The target is a DUF4142 domain-containing protein from Bradyrhizobium, and the sequence shown may be only one domain of it. The binder is a 70-residue minibinder.

Target sequence: MTIAGASAAPQGKASKHDQHFLVEAIQGDLSEVKVGQLAQQKAQSDQAKQFGKMLEQDHSDNLNQAQQLADAQGVQAPSEPNSEQKAIYDKLNGLPARNSMPPSRVAW
Starting binder sequence: MLVYLFTINFFRRVRKTDNSDDVQDIIDKYEREIERAADDDDDDDGGSKLLRLAEEAPVALLIFLLINDP

The predicted pose of the binder on its target:
């Protein structure tokens, strides 16, 4: 799924955009893998567990490919999700799945 | 282009699994944004925006499924 979308044009701008795209792809893959794992652990229905498994597997494969490409291009790859992605993870981790129905909607 | 097709195909699978009004609304919102970003994919910002939307949409659907877990 990770695409080196810009052509390998000899222009510096294309190489900067390729690097930025690759970093973003790796960042997203890291987040999707963690969220998929969390969903598999927290979800009660088979449908939600299967969805989390699909998310983890697809993005783990993509992450490995993107990291190899980053190494080949000498690009520093992130090792953890960014702050927005961590907030999503924390929201999922804080969902009240263990209790009865809350009086209002769960975290927004 | 490949990110766009992957995401649209993913949405088709989700719609077949759960076609509630809330799931449909989430998918419709992201489809509109992804189509707009795909139209801009020739430019630098379009490609990055498309990638971010493709990463966020599955997470948003997962959040919804976890909240509405039967």
């Amino acid at each position: 799924m990770t695409i080196a979308g810009a052509s390998a044009a000899p222009q510096g701008k294309a190489s900067k955009h390729d690097q930025h795209f690759l970093v973003e792809a790796i960042q997203g893959d890291l987040s999707e893998v963690k969220v998929g794992q969390l969903a598999q652990q927290k979800a009660q229905s088979d449908q939600a567990k299967q969805f989390g498994k699909m998310l983890e597997q697809d993005h783990s494969d993509n992450l490995n490919q993107a990291q190899q490409l980053a190494d080949a291009q000498g690009v520093q790859a992130p090792s953890e999700p960014n702050s927005e992605q961590k907030a999503i993870y924390d929201k999922l981790n804080g969902l009240p799945a263990r209790n009865s129905m809350p009086p209002s909607r769960v975290a927004w | 282009m490949l990110v766009y097709l992957f995401t649209i195909n993913f949405f088709r699978r989700v719609r077949k699994t759960d076609n509630s009004d809330d799931v449909q609304d989430i998918i419709d919102k992201y489809e509109r944004e992804i189509e707009r970003a795909a139209d801009d994919d020739d430019d630098d910002d379009g490609g990055s925006k498309l990638l971010r939307l493709a990463e966020e949409a599955p997470v948003a659907l997962l959040i919804f499924l976890l909240i509405n877990d039967p």

All structures and all effects on binding described here are computed; none has been measured.

The site on the target is mostly helical. Its greasy part includes Phe21, Ala25, Val35, Ala39, Phe51, Met54, Leu55, Ile88 and Leu92. Acidic residues, among them Glu24, Glu32 and Asp58, sit close by, as do the polar side chains of Gln47, Gln50, Asn62 and Gln85. Loop residues such as Ser45, Arg98 and Trp108 complete it. The starting binder has no reliably modelled pose on this surface, so its own contacts cannot be read. Each round below is compared with the incumbent, the best design so far.

## Round 1: L51A

Computed L51A vs. the incumbent: negative for binding, by a plain margin. Residue 51 lies in helix 3 of the binder, and the mutation trims a large greasy leucine to a single methyl group. Neither version has a trustworthy pose, so no contact can be said to be lost. A plausible inference is that alanine offers less hydrophobic surface to a site rich in greasy residues. The starting design remains the incumbent, with Leu51 in place.

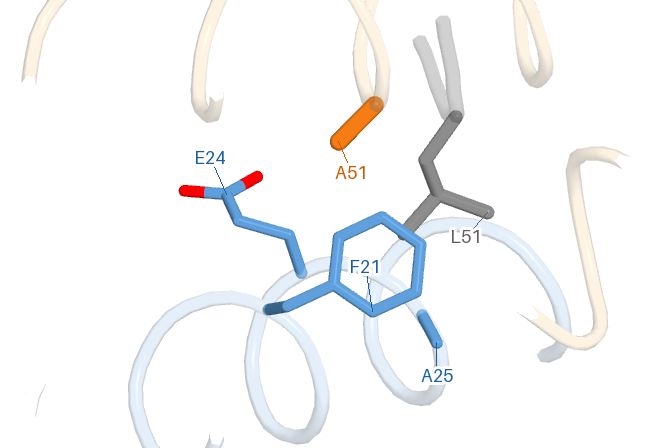
Close-up of L51A, old side chain gray and new one orange, with target residues Phe21, Glu24 and Ala25 in blue. Only one of the repeated predictions is pictured each time, with dashes for its possible hydrogen bonds; the text goes by what most predictions agree on, which may be fewer bonds.

## Round 2: E55Q

E55Q is predicted to render the binder plainly more potent at binding the target. Residue 55 is in binder helix 3, and the mutation swaps a negatively charged carboxylate for a neutral amide of about the same length. With glutamate, the pose is too uncertain to interpret. With glutamine, the model settles: the Gln55 side chain hydrogen-bonds to the backbone of the target's Ala25 and packs against Gly28. Removing a negative charge probably helps here, since the target's Glu24 and Glu32 are nearby. E55Q is carried forward, and the design bearing it is the new incumbent.

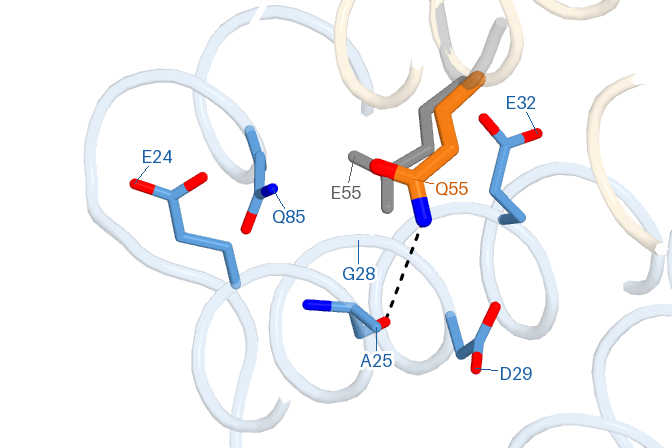
Close-up of E55Q, with target residues Glu24, Ala25, Gly28, Asp29, Glu32 and Gln85.

## Round 3: F10V + V59Y + L65I

F10V + V59Y + L65I on the target: probable impairment, and a large one. In the incumbent, Phe10 on binder helix 1 packs against the target's Phe51 and Met54. On helix 3, Val59 rests against Val35 and Leu65 against Phe51. The triple variant has no dependable pose, so the fate of these contacts is unknown. Valine at position 10 is smaller and lacks the aromatic ring, which may weaken the packing there, but the three mutations cannot be separated. The incumbent stays as it was.

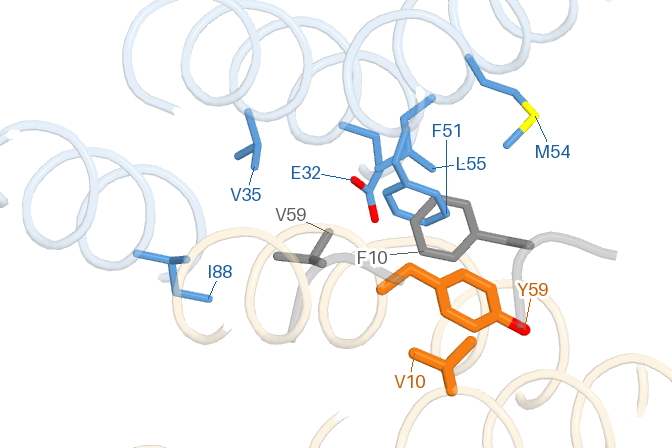
Close-up of V59Y and F10V, with target residues Glu32, Val35, Phe51, Met54, Leu55 and Ile88.

## Round 4: F10L + V59A

Computed F10L + V59A vs. the incumbent: strongly negative for binding. The same two positions change again, this time to other greasy residues. Phe10 starts out packed on the target's Phe51 and Met54, and Val59 on Val35; after the mutations the model no longer places the binder with confidence. Leucine keeps position 10 hydrophobic but not aromatic, and alanine leaves less side chain to meet Val35. Either loss could contribute, and the pair does not show which matters more. Neither mutation is kept.

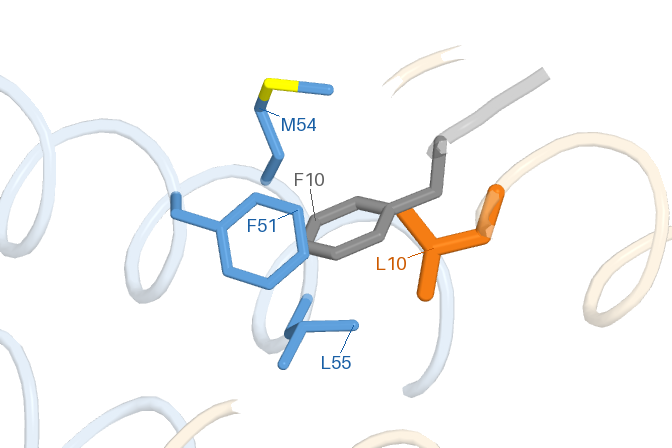
Close-up of F10L, with target residues Phe51, Met54 and Leu55.

## Round 5: Q55D

Q55D is predicted to render the binder plainly less potent at binding the target. This mutation stands alone, so the effect belongs to position 55. Gln55 begins with its side-chain hydrogen bond to the backbone of Ala25 and its packing on Gly28; with aspartate, the pose is no longer reliable. Aspartate is shorter than glutamine and restores a negative charge close to the target's acidic residues, which probably suits the spot poorly. Taken with round 2, the neutral amide is favored over both acids. Gln55 stays.

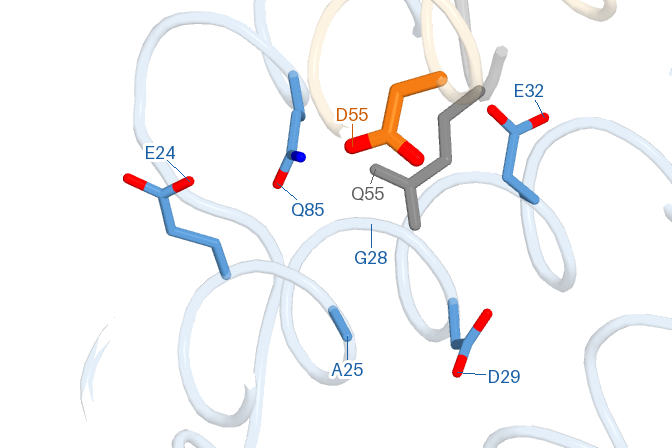
Close-up of Q55D, with target residues Glu24, Ala25, Gly28, Asp29, Glu32 and Gln85.

## Round 6: D44S + D45H + Q55T

D44S + D45H + Q55T on the target: probable impairment, again large. Asp44 and Asp45 sit in a binder loop. Asp44 packs against the target's His17, while Asp45 has no lasting contact. Gln55 still holds its hydrogen bond to the Ala25 backbone. No firm pose emerges for the variant. Threonine is neutral, like glutamine, but it is shorter and has no amide, so the Gln55 interaction may be hard to replace. The loop mutations may also contribute, and the round cannot divide the blame. The incumbent is unchanged.

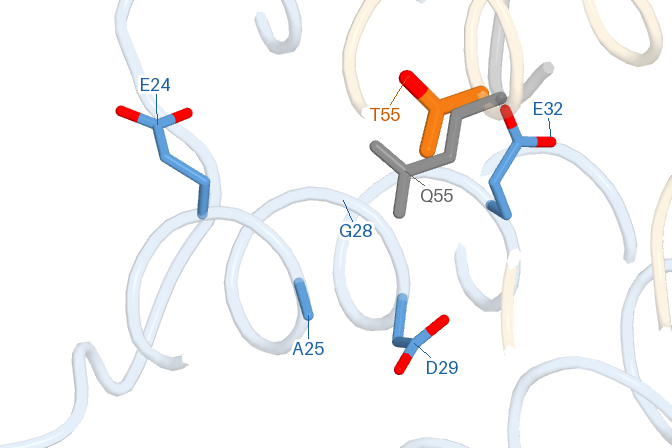
Close-up of Q55T, with target residues Glu24, Ala25, Gly28, Asp29 and Glu32.

## Round 7: D45Q + E56I + D69H

Computed D45Q + E56I + D69H vs. the incumbent: strongly negative for binding. Asp45 touches nothing steadily, and Glu56 on helix 3 makes only marginal contact with the target's Glu32. Asp69, near the binder's C-terminal end, does more: its side chain hydrogen-bonds to both the side chain and the backbone of the target's Ser45, and packs there too. The variant's pose is unreliable. Replacing the carboxylate of Asp69 with an imidazole may disturb those hydrogen bonds, though the result belongs to all three mutations. None is carried forward.

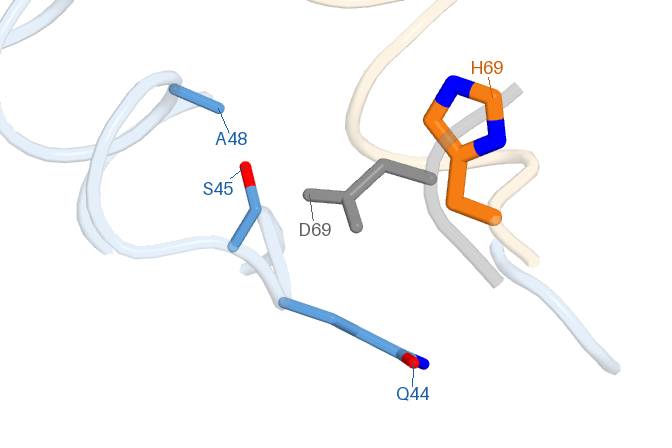
Close-up of D69H, with target residues Gln44, Ser45 and Ala48.

## Round 8: F10G + T17D

F10G + T17D is predicted to render the binder far less potent at binding the target. Both positions are on binder helix 1. Phe10 packs on the target's Phe51 and Met54, and Thr17 on Gln47 and Phe51. In the variant, the binder cannot be placed with confidence. Glycine has no side chain at all, so it has nothing to offer the greasy patch that Phe10 covers; this probably hurts, but the new charge at position 17 may hurt as well. Phe10 and Thr17 both remain.

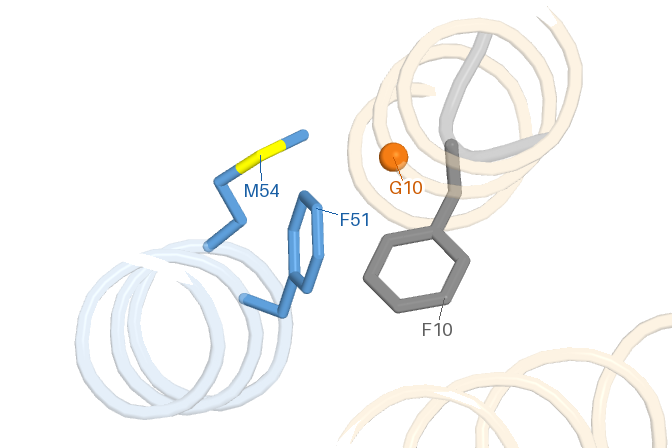
Close-up of F10G, with the variant laid onto the earlier design's pose and target residues Phe51 and Met54 shown.

## Round 9: D45T

D45T on the target: probable wash. The aspartate in the binder loop makes no lasting contact with the target, and neither does the threonine that replaces it. An exchange of charge for a small hydroxyl seems to matter little where the side chain has no partner. With no gain to bank, the incumbent keeps Asp45.

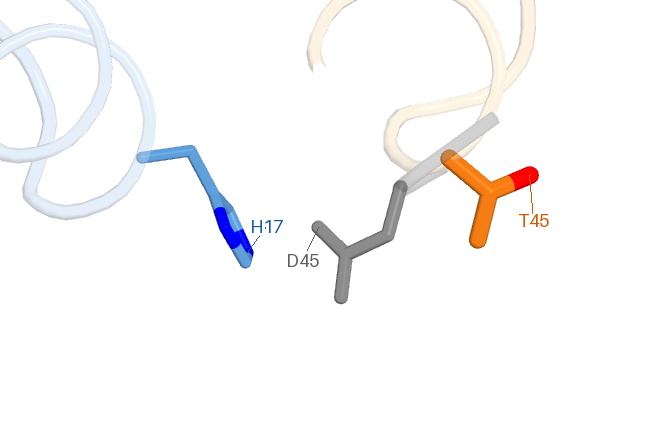
Close-up of D45T, with target residue His17.

## Round 10: R13Q + E56D

Computed R13Q + E56D vs. the incumbent: plainly negative for binding. Arg13 is on binder helix 1, where it packs against the target's Met54; Glu56 has only its marginal contact with Glu32. The variant yields no dependable pose. E56D keeps its charge and merely shortens the side chain, whereas R13Q removes a positive charge from a surface with several acidic residues. That loss may be the costlier one, but the two mutations were not tested apart. The incumbent retains Arg13 and Glu56.

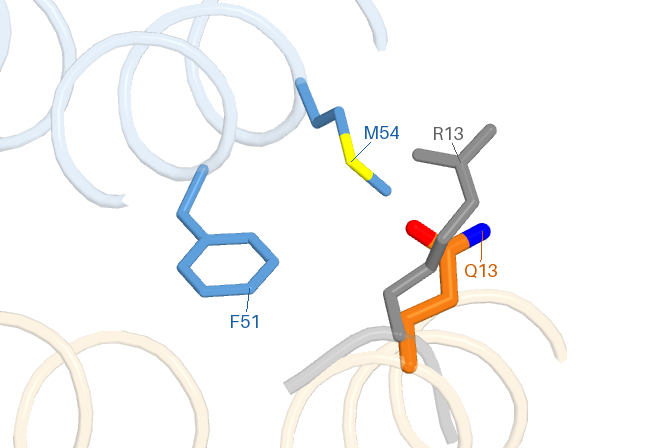
Close-up of R13Q, with target residues Phe51 and Met54.

## Round 11: D18F + V59I + I67N

D18F + V59I + I67N is predicted to render the binder plainly more potent at binding the target. Asp18, in the loop just after helix 1, has no steady contact; Phe18 packs on the target's Gln47, Gln50, Phe51 and Met54. On helix 3, Val59 touches Val35, and the larger Ile59 reaches both Val35 and Ile88. Position 67 has no steady contact before or after. Elsewhere, Phe6 gains packing on Asn62, Phe10 on Asp58, and Pro58 on Glu32, while Arg13 loses Met54 and Asp69 loses its hydrogen bond to the Ser45 backbone. The added greasy surface at 18 and 59 probably helps, with the shares unresolved. All three mutations enter the new incumbent.

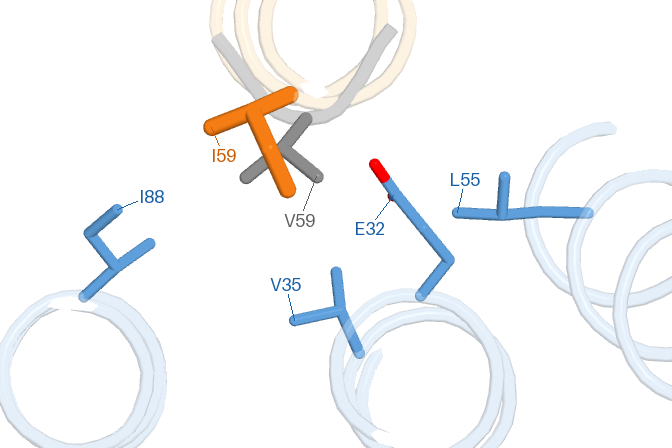
Close-up of V59I, with target residues Glu32, Val35, Leu55 and Ile88.

## Round 12: D43E + D45N + I63K

D43E + D45N + I63K on the target: probable wash. The two loop positions, 43 and 45, lack steady contacts in either version. Ile63 on helix 3 only grazes the target's Leu92, whereas Lys63 packs against it. That extra contact brings no predicted benefit, perhaps because a charged side chain gains little from a greasy neighbor. None of the three is kept.

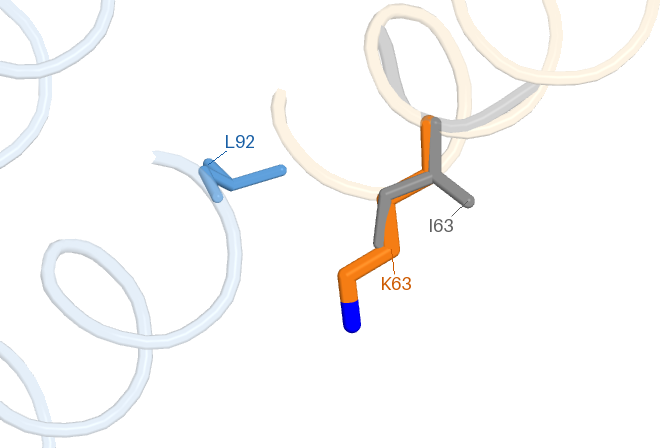
Close-up of I63K, with target residue Leu92.

## Round 13: R52K

Computed R52K vs. the incumbent: flat for binding. Residue 52 is on binder helix 3, yet neither arginine nor lysine holds a lasting contact with the target. The mutation also preserves the positive charge, so a neutral result is unsurprising. Arg52 stays.

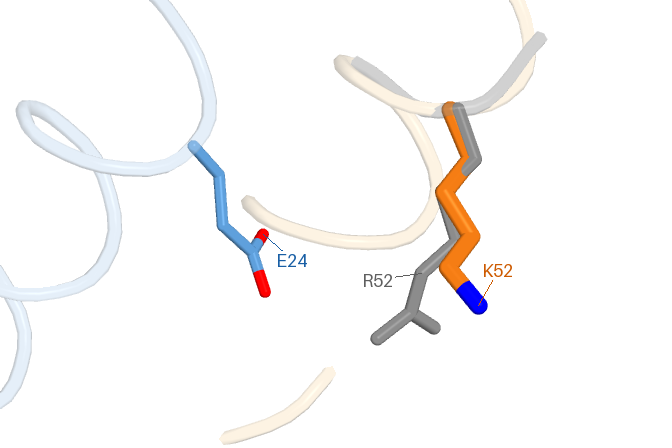
Close-up of R52K, with target residue Glu24.

## Round 14: R13K + P58N

R13K + P58N is predicted to render the binder far more potent at binding the target. On helix 1, residue 13 forms a salt bridge with the target's Asp58 both as arginine and as lysine. On helix 3, the binder's Pro58 packs on Glu32 and Leu55; Asn58 keeps those contacts, adds Phe51, and hydrogen-bonds to Glu32. Phe10 also gains His59, Val14 gains Met54, and Ser48 gains a hydrogen bond to Glu24. In exchange, Gln55 loses a hydrogen bond to the Glu24 backbone and its packing on Gly28. Asparagine's polar side chain can hydrogen-bond where proline's cannot, a likely part of the gain, though R13K was not tested alone. Both mutations are carried into the new incumbent.

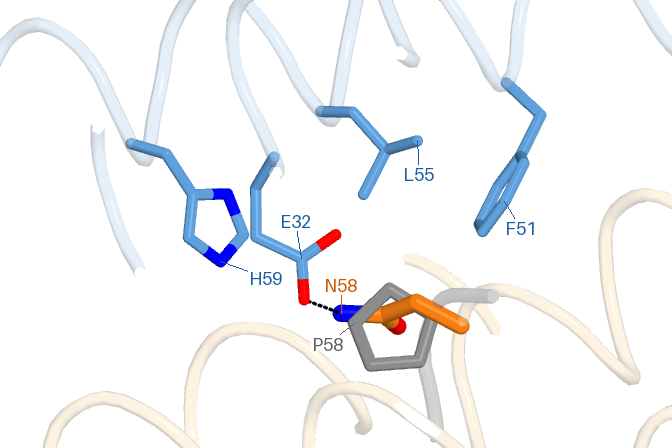
Close-up of P58N, with target residues Glu32, Phe51, Leu55 and His59.

## Round 15: F18Y + S48Q + L62W

F18Y + S48Q + L62W on the target: probable impairment, and a large one. Tyr18 hydrogen-bonds to the backbone of the target's Gln47 and Phe51 but no longer packs on Gln50 or Met54. Gln48 packs on Glu24 without the hydrogen bond that Ser48 makes. Trp62 keeps Leu62's contacts with Ala39 and Phe51 and adds Lys42, Ala48 and Leu92. The whole pose shifts: Val3 trades Phe21 for Ala25, Ile59 gains Leu92, Val14 loses Met54, and Leu51 loses Phe21. Tryptophan's bulk may force some of this movement, but the mutations are not separated. The incumbent stands.

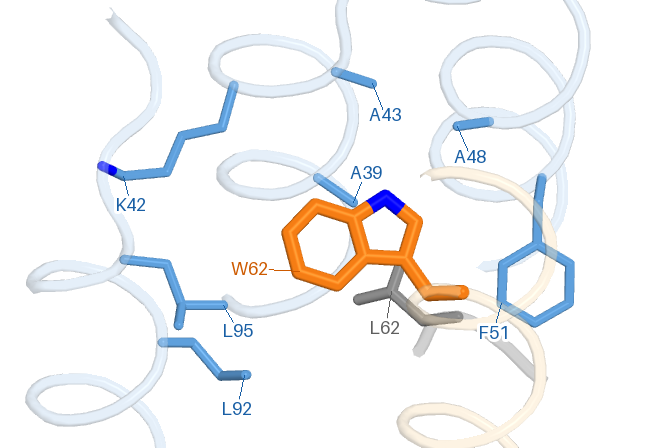
Close-up of L62W, with target residues Ala39, Lys42, Ala43, Ala48, Phe51, Leu92 and Leu95.

## Round 16: N58R

Computed N58R vs. the incumbent: strongly negative for binding. Asn58 on helix 3 hydrogen-bonds to the target's Glu32 and packs on Glu32, Phe51 and Leu55. Arg58 forms a salt bridge with Glu32, hydrogen-bonds to His59, and packs on Glu32, Leu55 and His59, but it loses Phe51. Phe10 also loses His59 and Leu65 loses Gln47, while Asp69 gains Gln47. Arginine's greater size may disturb the neighboring packing; the contact changes alone do not explain so large a drop. Asn58 stays.

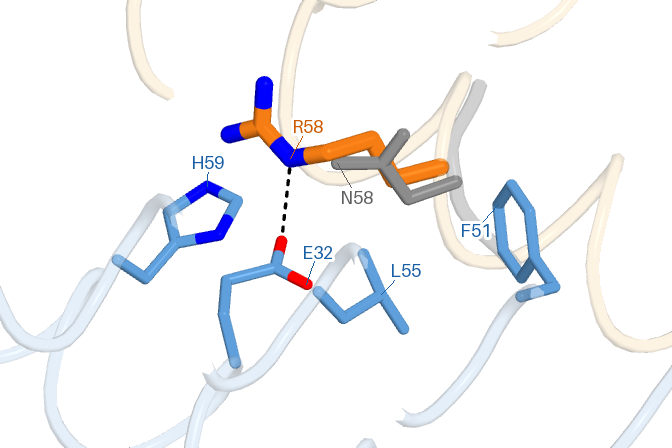
Close-up of N58R, with target residues Glu32, Phe51, Leu55 and His59.

## Final design

The best design overall is the incumbent from round 14, which carries R13K, D18F, E55Q, P58N, V59I and I67N relative to the start. It is predicted to bind far better than the starting design, and its modelled interface is confident.

Final binder sequence: MLVYLFTINFFRKVRKTFNSDDVQDIIDKYEREIERAADDDDDDDGGSKLLRLAQEANIALLIFLLNNDP

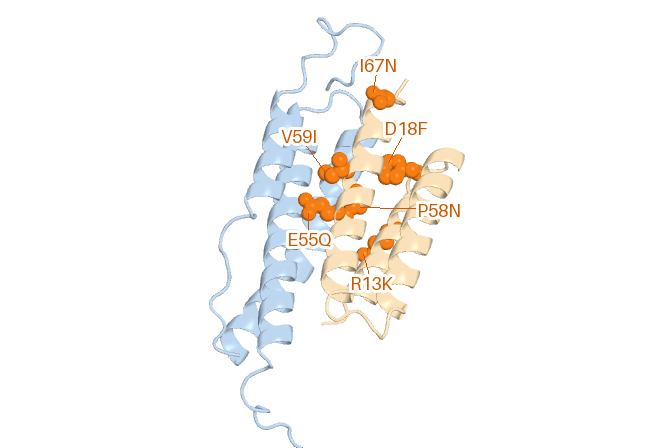
The whole final complex, target in pale blue and binder in pale orange, with the side chains that differ from the start shown as orange spheres.

## What this target wants from a binder

The predictions favor a greasy core centered on the target's Phe51. Phe10, Val14, Phe18, Leu61, Leu62 and Leu65 of the binder all pack there, and Leu51 covers Phe21 and Ala25 alongside. Position 10 appears to want an aromatic ring: valine, leucine and glycine all accompany large predicted losses, though always with other mutations. Position 51 favors leucine over alanine, and position 59 seems to suit isoleucine, which spans Val35 and Ile88.

Around that core, polar groups need to match their partners. Position 55 favors glutamine over glutamate and aspartate, while threonine fails only in company. Position 13 seems to want a positive charge facing the target's Asp58. Position 58 favors asparagine over arginine, and probably over proline, beside Glu32; a salt bridge there is no guarantee of better binding.

What to avoid, on these predictions, is shrinking the greasy contacts, placing acids at position 55, or forcing bulk into a packed interface. Positions without steady contacts, such as 45 and 52, offer little to gain from the conservative or small changes tried there.